User: The target is a DUF1311 domain-containing protein from Gammaproteobacteria.

Target sequence: MQEQYQQRQADAARAEAERVGNSGPLYDHYEGCLNQSWERALEGGADALGAYQIGVQHCHYELELLCDYYGVSSCYQDAEASNRVLFRLLRENYAGKLVF

Starting minibinder, 73 residues: MSPELKKAFEQLQEVGDAIKEEPLSEMWLLFAKDYLERQARKIFKAYPDIDKKAVYDKIDEVLASLKEEAKKQ

In silico complex, binder last:
Amino acid sequence: MQEQYQQRQADAARAEAERVGNSGPLYDHYEGCLNQSWERALEGGADALGAYQIGVQHCHYELELLCDYYGVSSCYQDAEASNRVLFRLLRENYAGKLVF
Amino acid sequence: MSPELKKAFEQLQEVGDAIKEEPLSEMWLLFAKDYLERQARKIFKAYPDIDKKAVYDKIDEVLASLKEEAKKQ
Repeated sequence: MQEQYQQRQADAARAEAERVGNSGPLYDHYEGCLNQSWERALEGGADALGAYQIGVQHCHYELELLCDYYGVSSCYQDAEASNRVLFRLLRENYAGKLVF
Repeated sequence: MSPELKKAFEQLQEVGDAIKEEPLSEMWLLFAKDYLERQARKIFKAYPDIDKKAVYDKIDEVLASLKEEAKKQ
């Protein structure tokens, strides 16, 4: 149920990206999915590594759609470096270092 | 330069600096572009009267610096 609802929201983001002609809506949806999943896992008591992995696994379909739009064959392989930075920036924003 | 624009420039630069701490790849540069553009939308929502061209120009500057760094790696 929740997975099907999440898929419909991701598919809507893909349609929006096609309508506006850029990856922004797909990226916004992927980052939002990661941040939400990471925050839930941390609030639920997962340690940092566990929370990170939960979010990466939970948001796999969103990454698939984003990578398909980018069209870069190394997307899945390189996403790990990107996700490490996104997770660090999430935690830095939580500390108030980033104000937007 | 307004205080709001100065603050936006400082944050965009700090984000770019954090990105450089990881190995840069073609994929990472695509993510960085999208991340920085999302930051611009947050800035415009927070400061609706801000000089949007200046913010986009700063993002282009940060992206160019990232691309140059990627060539050195």

What is the site like?

Model: It is mostly helical. The binder's second helix lies against target Y27, Y70, S82 and L86, with the target's acidic D28, E31 and D78 alongside. Its first helix reaches target R88 and the tail ending in F100. All structures and outcomes here come from computation, not measurement.

User: What does V15W do as a first step?

Model: Binder V15, in helix 1, has no stable contact with the target. The swap ranks worse, so the start remains the working design. No reliable bound structure is predicted, leaving it only a guess that tryptophan is too bulky here.

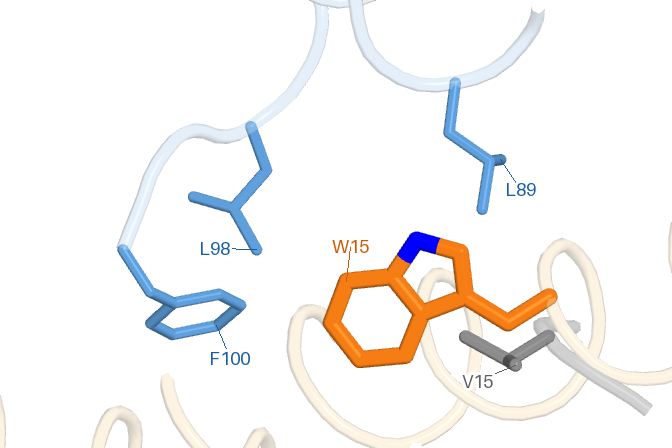
V15W near target L89, L98 and F100, with the old side chain gray, the new one orange and target residues blue. In every panel, a dashed line is a polar contact in that particular model; the description keeps to bonds found in a majority of the models.

User: What about S25K with L30P?

Model: The binder's loop residue S25 hydrogen-bonds to target D78, and L30 in helix 2 rests against target Y70. The pair is computed to be unfavorable and is dropped. The binder's placement becomes uncertain. Proline may disrupt the helix, but neither swap is tested alone.

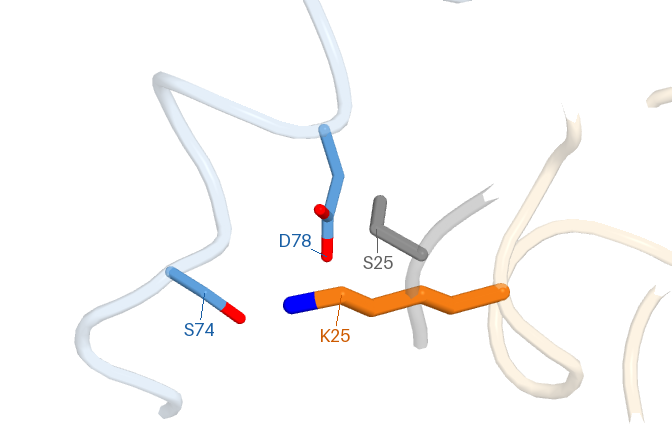
S25K beside target S74 and D78.

User: And E26D?

Model: Binder E26, in helix 2, makes no lasting target contact. Predicted affinity is about the same, and glutamate stays. Aspartate finds no partner either, which probably explains why shortening this acid matters little.

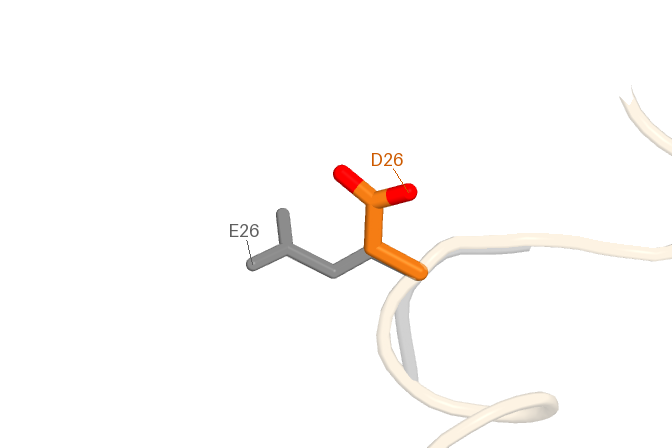
E26D, with the old binder overlaid on the new pose and no target residue near enough to draw.

User: How does R38S fare?

Model: Binder R38, in helix 2, lies against target D28 and E31 and forms salt bridges with both. Predicted affinity increases greatly, and S38 enters the working design. Serine hydrogen-bonds to both acids and touches target Y27. Elsewhere, binder E14 reaches target L98, and binder F31 reaches target L63. A small polar residue may let the helix seat more closely, outweighing the lost charge pairing.

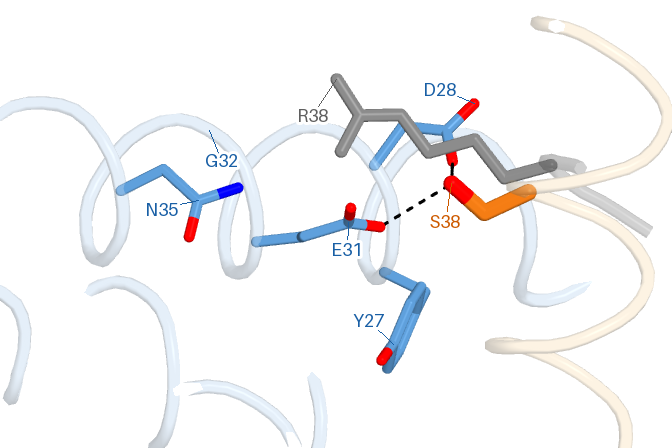
R38S among target Y27, D28 and E31.

User: What if A8F comes with S38N?

Model: Binder A8, in helix 1, only grazes target F100, while S38 engages target Y27, D28 and E31. This step ranks worse, and neither swap is kept. F8 meets target V99. N38 still bonds to the acids but loses Y27, and the contacts just gained by binder E14 and F31 disappear. Asparagine may be too large for a close fit, though F8 could also be responsible.

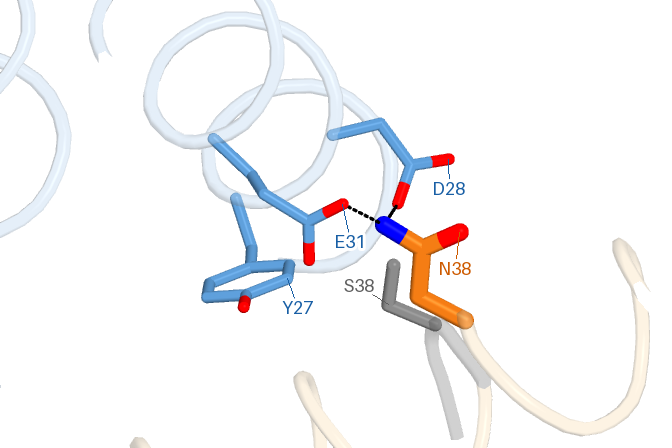
S38N with target Y27, D28 and E31.

User: What does I19Y change?

Model: Binder I19, in helix 1, scarcely reaches target V85. The swap is predicted to improve binding and is carried forward. Tyrosine lies against target S82 and V85 and hydrogen-bonds to S82, apparently spanning a gap that isoleucine leaves open. Among other shifts, binder E22 gains a salt bridge to target R88.

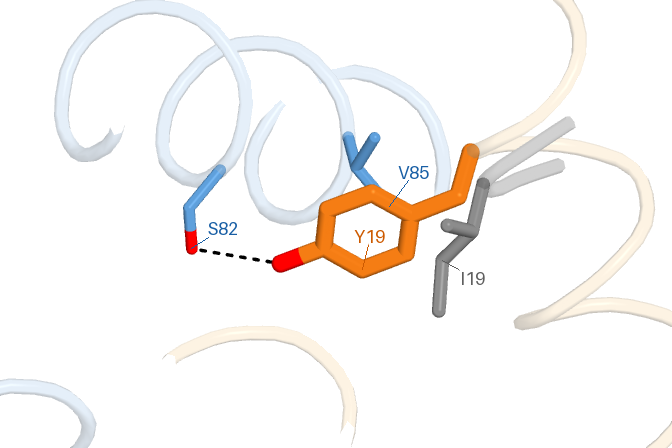
I19Y beside target S82 and V85.

User: And S38M?

Model: Binder S38 still touches target Y27 and bonds to target D28 and E31. Predicted affinity is lower with methionine, so serine stays. M38 contacts the acids without hydrogen bonds and loses Y27, while binder K42 loses its salt bridge to target E31. Together with arginine and asparagine, this suggests a position suited to something small and polar.

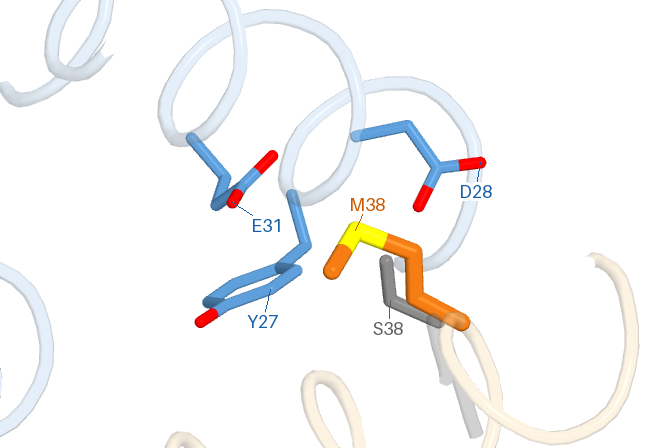
S38M near target Y27, D28 and E31.

User: What happens with F31L?

Model: Binder F31, in helix 2, sits among target Y27, L63, L66, Y70, C75, D78, A79 and S82. Predicted affinity decreases sharply, and the working design keeps phenylalanine. Leucine retains Y27, Y70, D78 and S82 but misses the rest. It probably cannot fill this largely hydrophobic pocket as the longer, flat ring does.

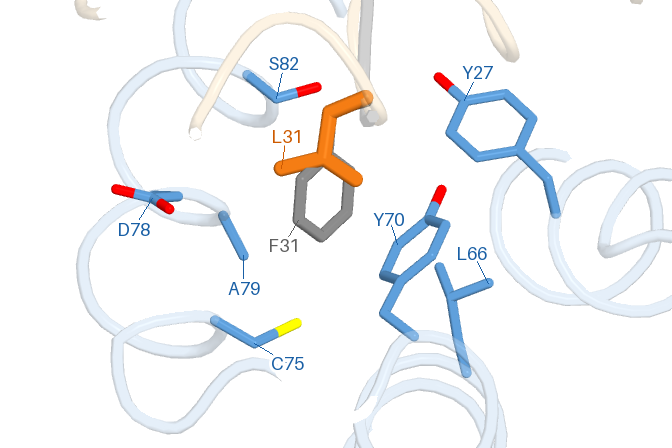
F31L amid target Y27, L66, Y70, C75, D78, A79 and S82.

User: How about Y35W?

Model: Binder Y35, in helix 2, presses against target Y27, V85, L86 and L89. The swap ranks far worse and is discarded. Tryptophan touches the same residues, so the contacts do not explain the drop. Its larger ring may fit awkwardly.

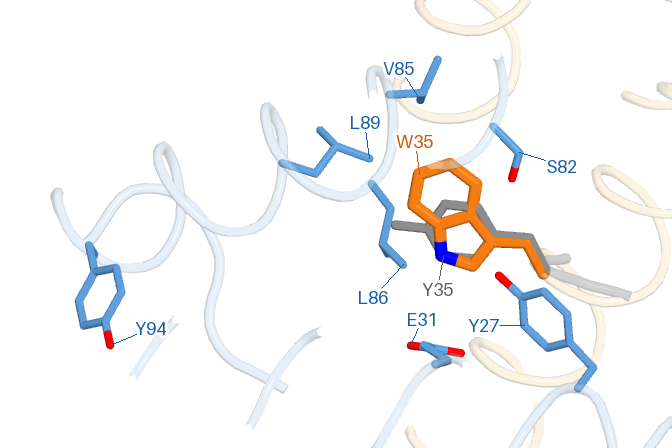
Y35W with target Y27, V85, L86 and L89.

User: What does E14T do?

Model: Binder E14, in helix 1, now rests on target L89, close to the negative charge of target E92. Predicted affinity is higher, and T14 joins the working design. Threonine only brushes L89, so the benefit probably comes from removing repulsion between the acids.

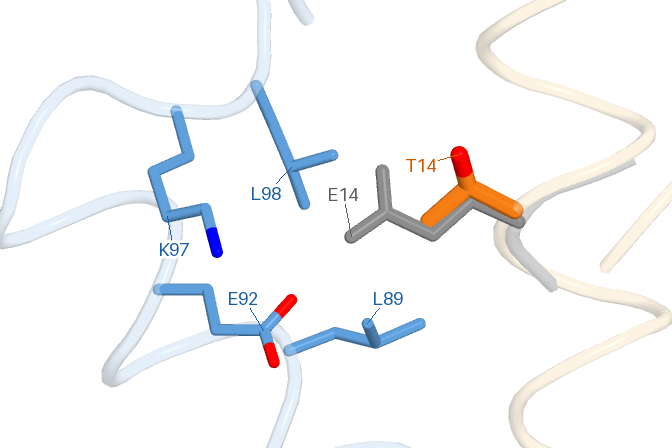
E14T near target L89, E92, K97 and L98.

User: And S25N?

Model: At this point binder S25 is only marginally in contact with target D78. The step ranks about level, and serine stays. Asparagine hydrogen-bonds to D78, perhaps gaining little over the bonds both could make with water.

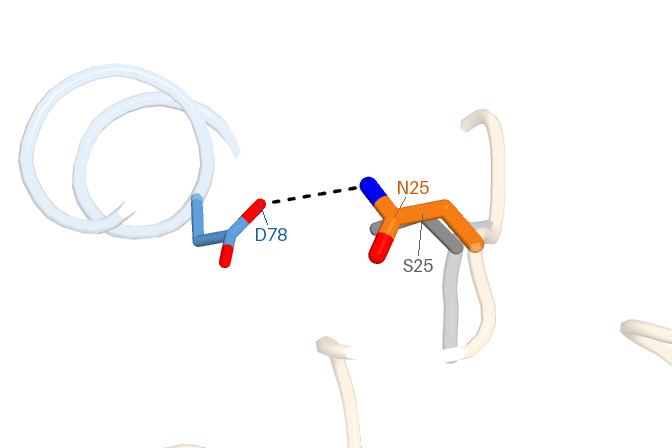
S25N beside target D78.

User: What about W28V together with Y35K?

Model: Binder W28, in helix 2, leans on target D78 and makes a backbone hydrogen bond with it. Binder Y35 contacts target Y27, V85, L86 and L89. The pair is computed to be strongly favorable, and both swaps are kept. V28 touches target D78 and A81. K35 retains Y27 and L86 and adds a salt bridge to target E31, while binder K7 and Q11 gain hydrogen bonds to the backbone of the target's tail. Lysine plausibly suits a spot where hydrophobic surface borders an acid, and shedding bulky rings may ease the fit, but the credit cannot be divided.

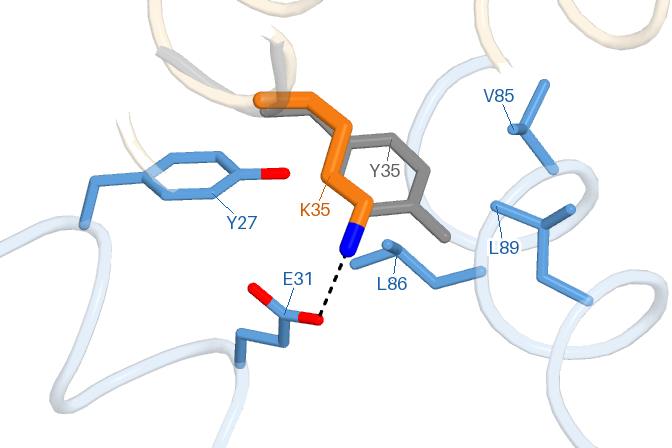
Y35K among target Y27, E31, V85, L86 and L89.

User: How does R41K compare?

Model: Binder R41, in helix 2, forms a salt bridge with target D28. Predicted affinity is essentially unchanged, so arginine remains. Lysine makes the same bridge, suggesting that either positive side chain serves.

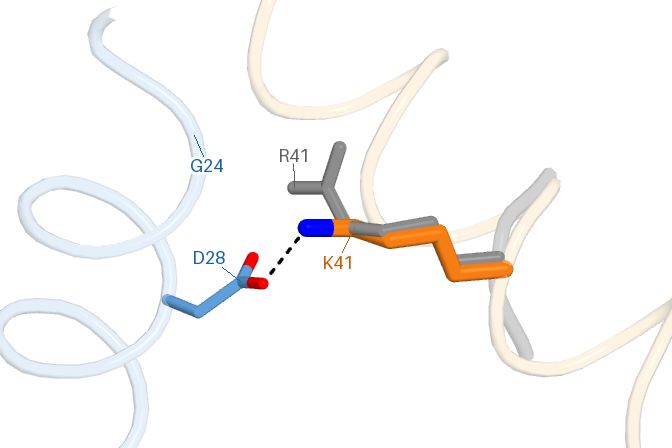
R41K near target G24 and D28.

User: What about E22Y?

Model: The binder's loop residue E22 touches target A81 and R84 and forms salt bridges with target R84 and R88. The swap ranks about the same and is not adopted. Tyrosine lies across target A81, R84 and V85, so added packing may offset the lost bridges.

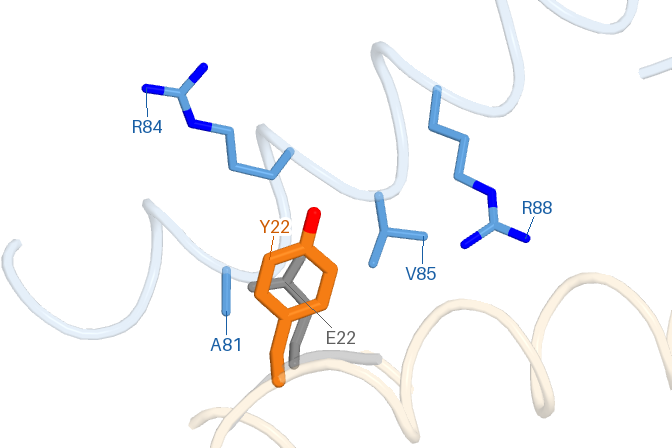
E22Y with target A81, R84, V85 and R88.

User: And V28H with D34G?

Model: Binder V28 contacts target D78 and A81. Binder D34, in helix 2, hydrogen-bonds to target S23 and Y70 and rests against target Y27 and Y70. The pair is predicted to impair binding and is set aside. H28 only skims its neighbors, and G34 loses the hydrogen bonds, keeping just a faint contact with Y27. Glycine may also loosen the helix, though either swap could account for the result.

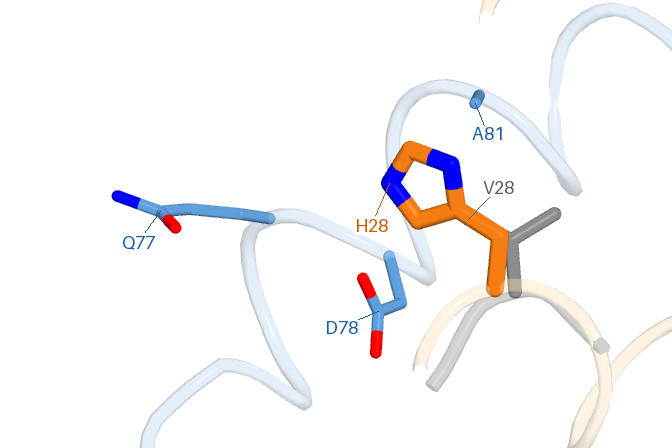
V28H beside target Q77, D78 and A81.

User: What does L30V do?

Model: Binder L30 sits against target Y70. The swap is computed to be neutral, and leucine stays. Valine keeps that contact, so the smaller hydrophobic side chain seems sufficient.

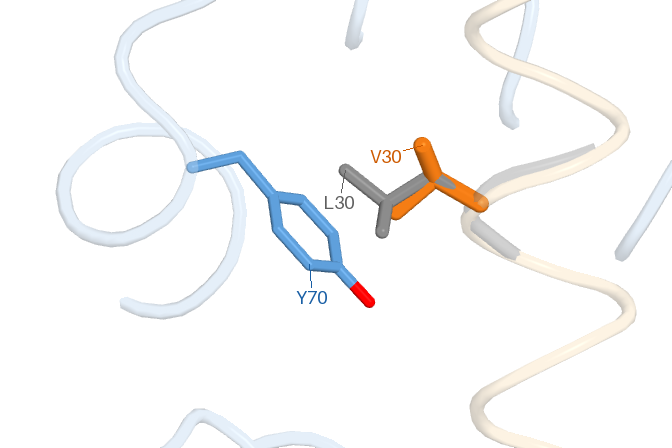
L30V next to target Y70.

User: How does S25N fare in the current working design?

Model: Binder S25 now hydrogen-bonds to target D78. Predicted affinity again hardly moves, and serine is retained. Asparagine bonds to the same acid, probably an even exchange, although binder F31 loses its contact with D78.

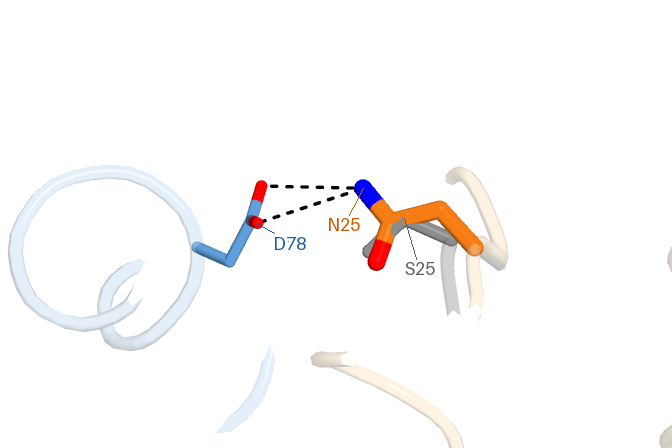
S25N with target D78.

User: Which design ranks best overall?

Model: The one carrying E14T, I19Y, W28V, Y35K and R38S. It ranks far better than the start, and its interface is predicted with confidence.

Its sequence: MSPELKKAFEQLQTVGDAYKEEPLSEMVLLFAKDKLESQARKIFKAYPDIDKKAVYDKIDEVLASLKEEAKKQ

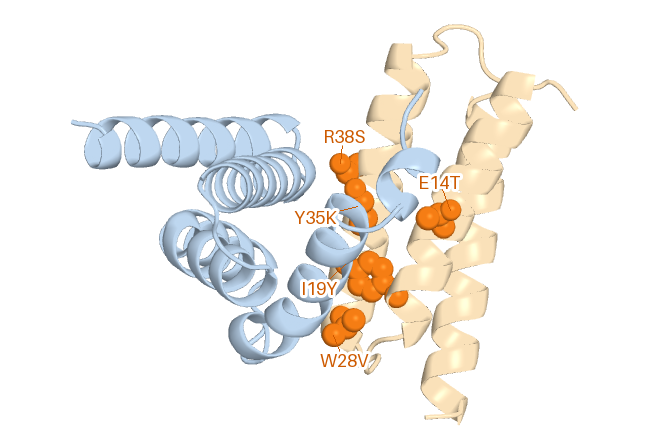
The final complex, with the target pale blue, the binder pale orange and side chains that differ from the start as orange spheres.

User: So what does this target want from a binder?

Model: Along the binder's second helix, the predictions favor phenylalanine at 31, in the pocket by target Y70, C75 and A79, and a small polar serine at 38, facing target Y27 and D28. They favor valine at 28 and lysine at 35 as a pair, with the lysine reaching target E31. Binder D34 supplies hydrogen bonds, and either arginine or lysine at 41 pairs with target D28.

On the first helix, they favor tyrosine at 19, reaching target S82 and V85, and an uncharged threonine at 14, near target E92. Binder Q11, K42, I43, A46 and Y47 surround target F100, though no step tests them. Binder positions 22, 25, 26 and 30 tolerate the single swaps tried.

The predictions disfavor tryptophan at binder 15 or 35, leucine at 31 and longer side chains at 38. Proline at 30 and glycine at 34 also look risky within the helix, although each appears only alongside another swap.